Side-chain replacements in a minibinder against an Evansella flavoprotein

The starting design was an 81-residue minibinder that laid its second and third helices across the strands of its target, a flavoprotein from Evansella.

Target sequence: MNNNFQGTIDRFLTAWRNCSLSDLSRFIDESYQAREIRDGEPQDFGYEESIKGWEQAFGFVRENNGEWVVNQISAMELNEDEVMAVLTGTLILNGEIMKTGNLFFETFKKSSDGEWRIVRSYIETGVPMKKLNNILLT

Starting binder: SLEEILEELAEAAGPPARIQIAALEWVLDRFFELEDPEAIENYESNLNWLLDDFERHFGGPEARRLAERFRRELREERRRR

The two are predicted to dock like this:
């Protein structure tokens, strides 16, 4: 695994845990495309909607004194300039971890300025935490 | 079967890809759990969306053949359901 990439994803996860939109948005490429699945329904969206979604999520977490629980499960090189990472994420609210979380397939691409940015996401929501933990044990 | 093709893809891609394939297998399990025809069609599209990234990882003709076989069998399974 490219160490420059690992540093990038570590900083991305730190920004997420800190609810820092200004830091996190720097990792999202302007060409970003995503598909998020909610109750089996796909929703496709781009960069602008992604930024709004992160803003709303971070606002909610701050207002409710929540804590992000986010983990890198794995990363797979697609080519010299692209890596796909599998991430999991959920929340602790009122001292209790949620029973479901999200499974992320995040494609990072190395831009011409040498920085790694997310260009594509596939997101499964409402995944039982038991299933997410089983993927970790693979 | 579709699960067998994913196992063959994992063997072809090697150890770094096994966790990604296991995560993809979870998405495939969702496809098989659905009963609504429109939701099943959506999940065929979802699996193809993910496989696009995985194909760029697969460097050999065997892996490409397996990915194409996966897409074909997925389409046939969706039609049966």

All complexes here were modelled, and all binding outcomes were predicted from them rather than measured. The binder's Ala23, Val27, Leu50 and Phe54 covered a hydrophobic patch formed by target Met76, Met84, Phe105 and Tyr122, while binder Asn46 and Asp53 engaged target Arg35 and Arg120. Each mutant was made from the best design so far, the incumbent.

The first mutant combined p.Trp26Tyr and p.Asn46Ile. The tryptophan had rested on target Glu124, Val127 and Lys131; the asparagine had hydrogen-bonded to target Arg35 and Tyr122. With both replacements in place, predicted binding was about the same, and the starting design stayed. Tyrosine kept the tryptophan's partners, while isoleucine's packing perhaps offset the lost hydrogen bonds.

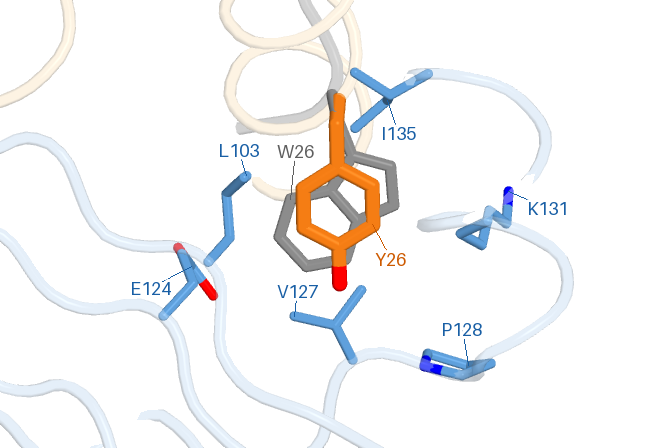
Binder p.Trp26Tyr, with the old side chain gray, the new one orange, and target residues including Glu124, Val127 and Lys131 blue. Dashes in these pictures mark polar contacts in a single prediction; the discussion ignores those that don't recur across predictions.

Next came p.Gln20Trp, p.Trp26Gly and p.Val27Tyr. The glutamine had hydrogen-bonded to target Ser74, the tryptophan had covered target Val127, and the valine had met target Phe105 and Tyr122. Against the incumbent, this mutant lost heavily on predicted binding. It could not be placed reliably, though crowding by two large rings and helix destabilization by glycine were plausible causes.

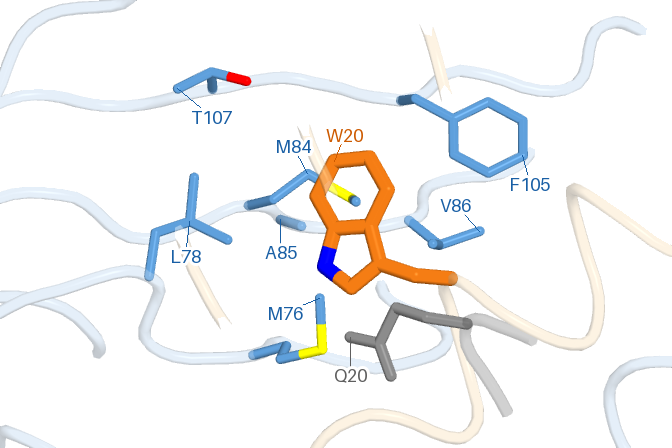
Binder p.Gln20Trp, laid onto the earlier pose, near target Met76, Met84 and Val86.

The pair p.Ile19Lys and p.Gln20Pro altered an isoleucine lying against target Ile73 and Ser74, and the glutamine bonded to that serine. These replacements were expected to raise affinity greatly, and the mutant became the incumbent. Lysine touched target Ile73 and Thr138 and hydrogen-bonded to the backbone of target Leu136; proline sat on target Ser74 and Met76. Lysine's long, polar-tipped chain and proline's compact ring may both have helped.

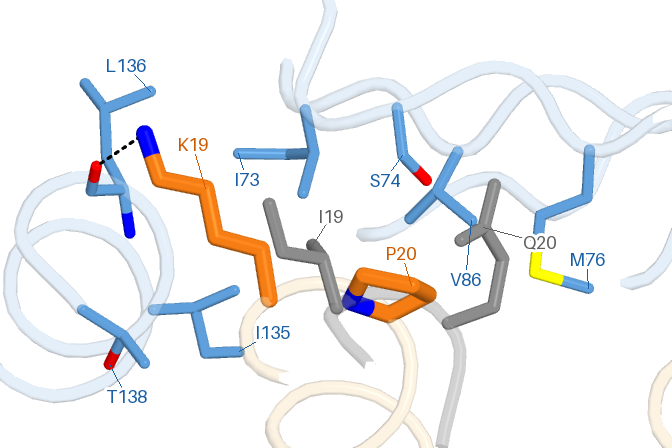
Binder p.Gln20Pro and p.Ile19Lys with target Ile73, Ser74, Met76 and Leu136.

Another mutant carried p.Ser45Arg, p.Asn46Ser and p.Trp49Phe. All three old residues had met target Arg35, the serine only faintly, and the other two also reached target Tyr122. So altered, the binder was predicted to bind far worse and was dropped. The new arginine approached target Arg35, suggesting repulsion, and the new serine made no hydrogen bond to target Tyr122. Phenylalanine kept target Arg120 and Tyr122 as partners.

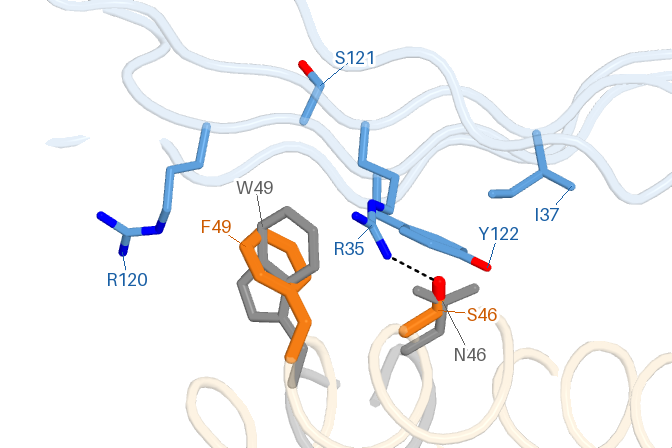
Binder p.Trp49Phe and p.Asn46Ser with target Arg35, Arg120 and Tyr122.

Then p.Pro16Ala and p.Leu34Gln, at sites without steady target contact, accompanied p.Trp49Phe, where tryptophan had lain on target Arg35, Arg120 and Tyr122. This mutant beat the incumbent on predicted binding, and all three replacements were kept. Phenylalanine held the same partners, alanine grazed target Met76, and glutamine stayed clear of the target. These contacts did not clearly explain the gain.

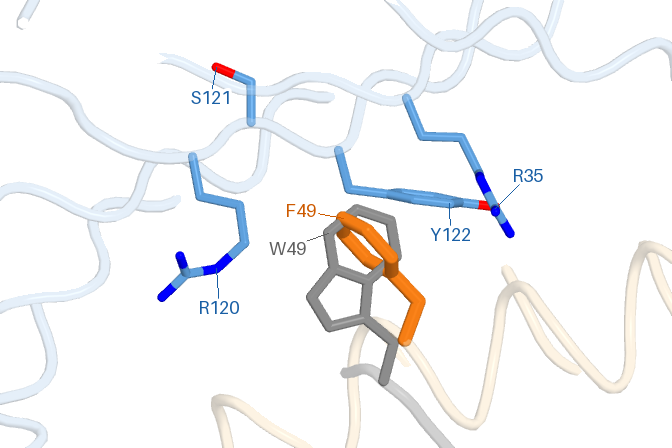
Binder p.Trp49Phe among target Arg35, Arg120 and Tyr122.

The next mutant combined p.Lys19Leu, p.Pro20Ser and p.Asp29Gln. Lysine had bonded to target Leu136, proline had touched target Ser74, Met76 and Val86, and aspartate had no steady partner. The replacements were expected to lower affinity and were discarded. Leucine retained only target Ile73, while serine hydrogen-bonded to target Ser74 but left Val86. That new bond apparently did not repay the losses.

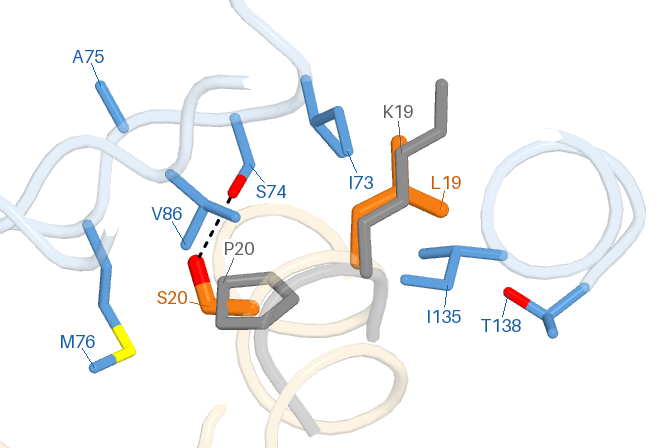
Binder p.Lys19Leu and p.Pro20Ser with target Ile73, Ser74 and Met76.

The pair p.Phe32Tyr and p.Asn46Ser changed a phenylalanine outside the interface and the asparagine bridging target Arg35 and Tyr122. With these in place, modelled binding was worse, and the incumbent stood. Serine bonded only to target Tyr122, and the new tyrosine found no steady partner. Serine was probably too short to span both target side chains.

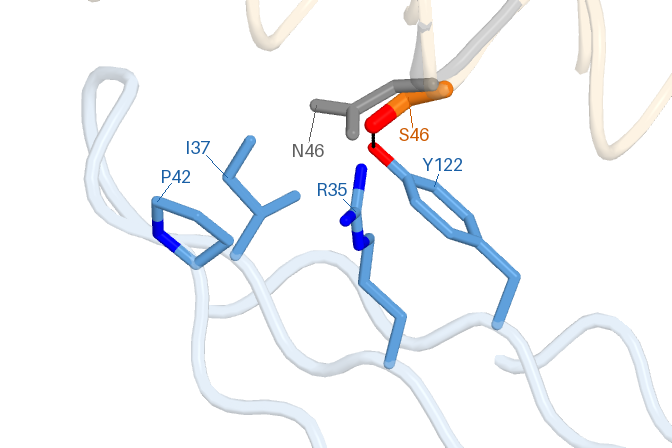
Binder p.Asn46Ser near target Arg35 and Tyr122.

In p.Pro20Ile, p.Leu24Asp and p.Arg30Asp, the proline on target Met76 changed along with a leucine brushing target Phe105 and an arginine brushing target Gly40 and Glu124. The mutant fell far behind the incumbent in predicted binding. No dependable bound arrangement emerged; putting aspartate's charge beside the hydrophobic patch may have been costly.

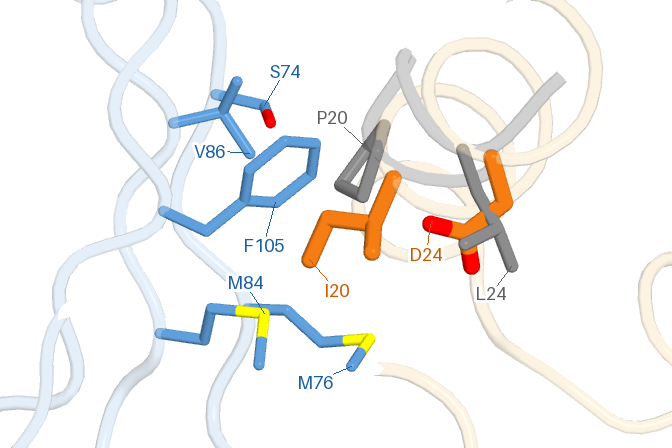
Binder p.Pro20Ile and p.Leu24Asp near target Met76, Val86 and Phe105.

Next, p.Leu24Ser and p.Asn42His replaced the leucine skimming target Phe105 and an asparagine resting on target Pro42. Affinity was expected to fall, and neither was kept. Both new residues preserved those contacts, but binder Phe49 left target Tyr122, binder Phe54 left target Met84, and binder Asp53 lost its bond to target Thr107. The third helix may have settled less snugly.

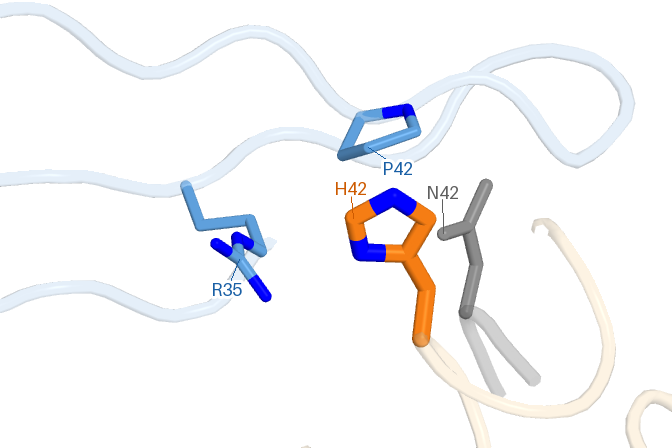
Binder p.Asn42His beside target Arg35 and Pro42.

Another mutant joined p.Ala22Asp, p.Leu24Glu and p.Asp53Gln. Alanine had touched target Thr138, leucine had grazed target Phe105, and aspartate had bonded to target Thr107 and paired with target Arg120. This binder was predicted to bind far worse and was set aside. Its placement was uncertain, but removing a salt-bridging charge while adding acids near nonpolar surface offered a likely explanation.

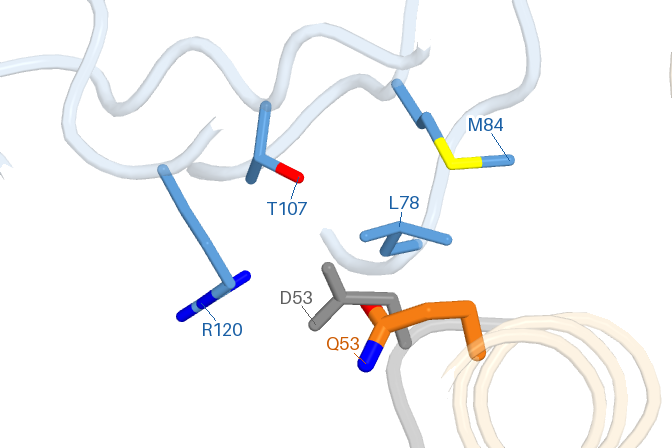
Binder p.Asp53Gln near target Met84, Thr107 and Arg120.

Then came p.Lys19Leu, p.Asn46Leu and p.Phe49Tyr. Lysine had bonded to target Leu136, while asparagine and phenylalanine had both engaged target Arg35 and Tyr122. Against the incumbent, the mutant lost by a wide margin on computed binding. The model gave no trustworthy contacts, although the leucine side chains' inability to hydrogen-bond may have contributed.

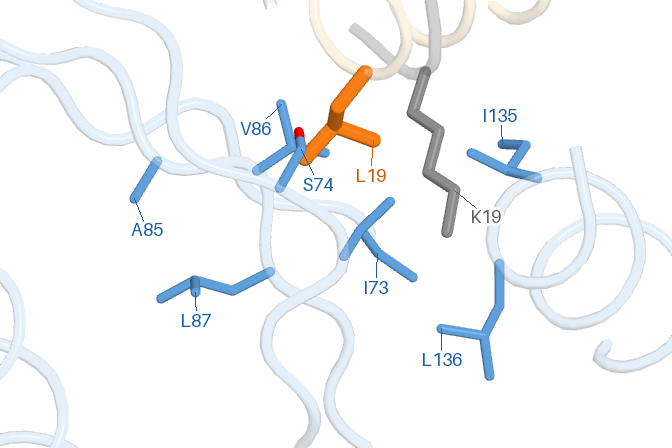
Binder p.Lys19Leu, laid onto the earlier pose, near target Ile73, Ser74 and Leu136.

The pair p.Arg18Tyr and p.Leu50His changed an arginine bonded to the backbone of target Thr138 and a leucine on target Phe105 and Tyr122. It was expected to leave affinity roughly intact, so the incumbent remained. Tyrosine only grazed target Thr138, while histidine met both aromatic rings. A new bond from binder Lys19 to that threonine's backbone perhaps compensated for the arginine's.

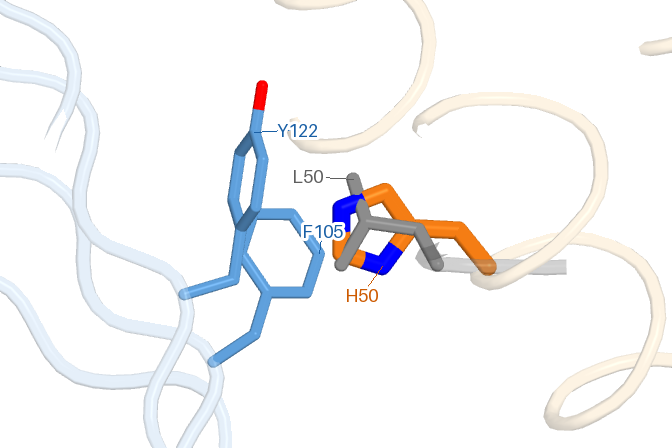
Binder p.Leu50His against target Phe105 and Tyr122.

The next mutant carried p.Ala39Gly, p.Leu50Ile and p.Phe54Met. Alanine had lacked steady contact, leucine had met target Phe105 and Tyr122, and phenylalanine had covered target Met76, Met84 and Phe105. With these replacements, predicted binding improved, and the mutant became the incumbent. Isoleucine kept both aromatic partners, methionine lay on target Met84 and Phe105, and glycine remained unengaged. Flexible methionine may have fitted the patch more comfortably, but its contribution was not isolated.

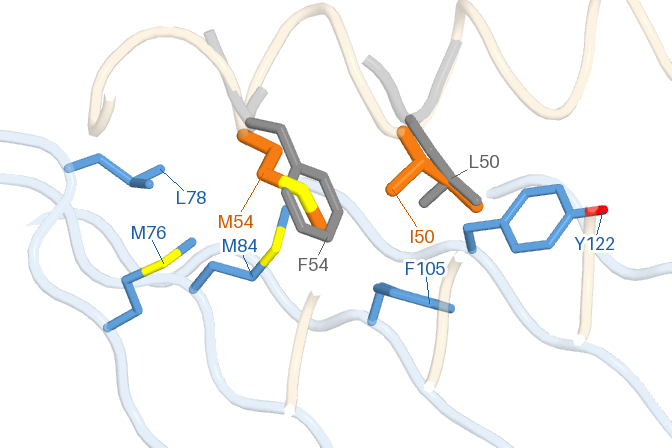
Binder p.Phe54Met and p.Leu50Ile with target Met84, Phe105 and Tyr122.

Then p.Lys19Ile, p.Ser45Glu and p.Met54Phe replaced the lysine bonded to target Leu136, a serine bonded to target Arg35, and the methionine on target Met84 and Phe105. The mutant trailed the incumbent in predicted binding. Glutamate formed a salt bridge with target Arg35, but isoleucine lacked the backbone bond, and phenylalanine exchanged target Phe105 for Met76. Those changes may have outweighed the added charge pairing.

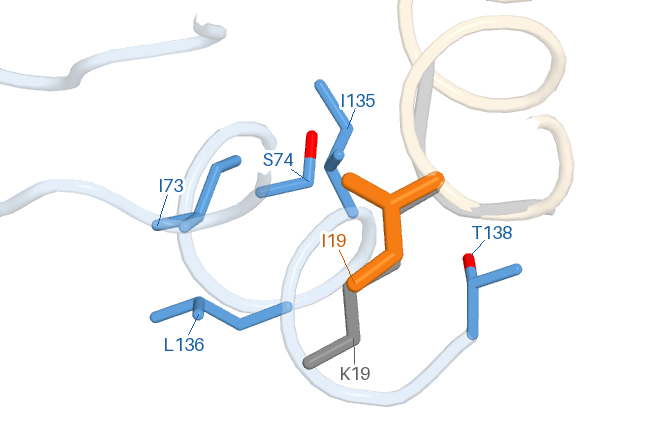
Binder p.Lys19Ile near target Ile73, Ser74 and Leu136.

In p.Ala17Pro, p.Pro20Glu and p.Asp53His, the old alanine had brushed target Met76, the proline had rested on it, and the aspartate had held target Thr107 and Arg120. These replacements were expected to lower affinity sharply and were rejected. No reliable complex resulted; a charge beside the hydrophobic patch and the removal of an acid facing arginine were both plausible causes.

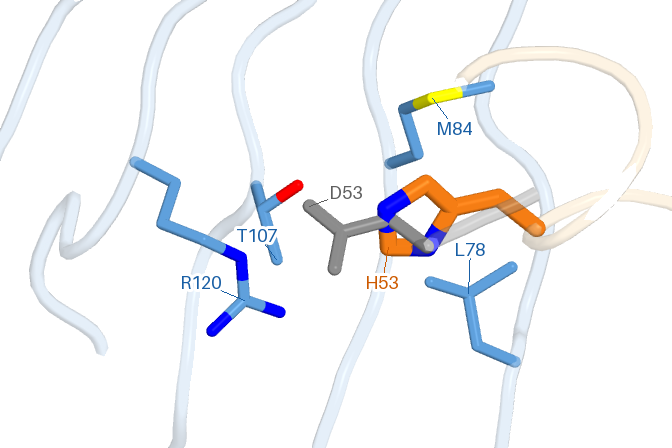
Binder p.Asp53His near target Leu78, Thr107 and Arg120.

Another mutant combined p.Lys19Ile, p.Trp26Val and p.Phe49Trp. Lysine had bonded to target Leu136, tryptophan had covered target Glu124, Val127 and Lys131, and phenylalanine had met target Arg35, Arg120 and Tyr122. This binder was predicted to bind about equally well, and the incumbent stayed. Isoleucine lost the backbone bond, valine met target Leu103, Val127 and Ile135, and the new tryptophan added backbone hydrogen bonds involving target Arg120 and Ser121. Gains and losses possibly cancelled.

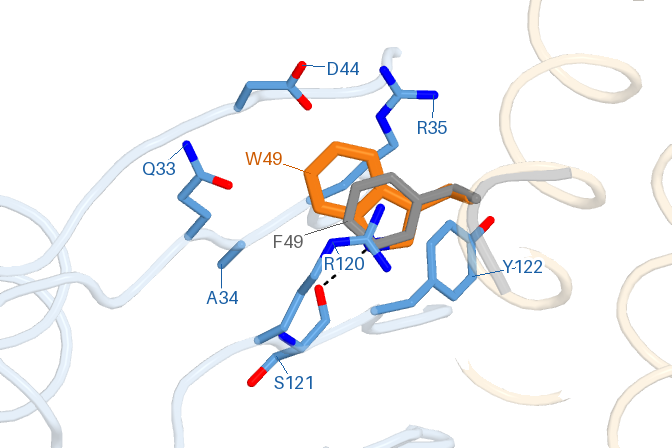
Binder p.Phe49Trp with target Arg35, Arg120, Ser121 and Tyr122.

The best design therefore carried p.Pro16Ala, p.Ile19Lys, p.Gln20Pro, p.Leu34Gln, p.Ala39Gly, p.Trp49Phe, p.Leu50Ile and p.Phe54Met. It was predicted to bind far better than the start, through a confidently modelled interface.

Final binder: SLEEILEELAEAAGPAARKPIAALEWVLDRFFEQEDPEGIENYESNLNFILDDMERHFGGPEARRLAERFRRELREERRRR

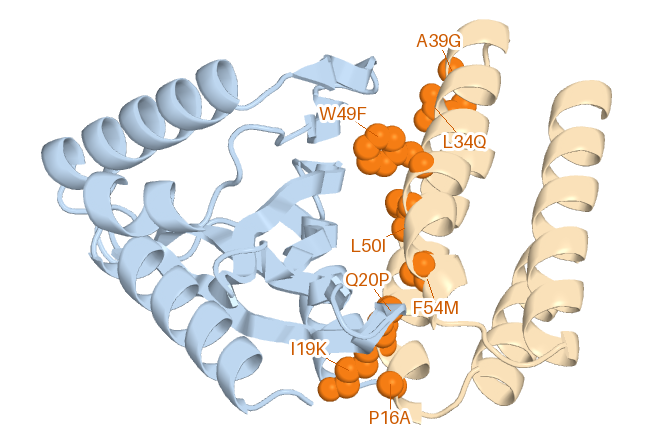
The whole final complex, with the target pale blue, the binder pale orange, and side chains differing from the start as orange spheres.

The predictions favored a nonpolar centre, with binder Ala23, Val27, Ile50 and Met54 gathered around target Phe105. They also favored binder Lys19 with Pro20, pairing a long hydrogen-bond donor that reached the target's C-terminal backbone with a compact ring on target Met76. Around this centre, the preferred binder matched the target's charged groups: Asp53 faced target Arg120, Asn46 bridged target Arg35 and Tyr122, and Arg30 and Tyr43 engaged target Glu124. Binder position 49 suited phenylalanine or tryptophan, while ties suggested room for tyrosine or valine at 26, histidine at 50, and isoleucine at 19 or 46 in suitable company.

The predictions disfavored mutants that replaced binder Pro20 or Asp53, put acidic or polar residues at 24, shortened 46 to serine, or set an arginine at 45 against target Arg35. Because every mutant carried several replacements, these preferences remained inferences from combinations.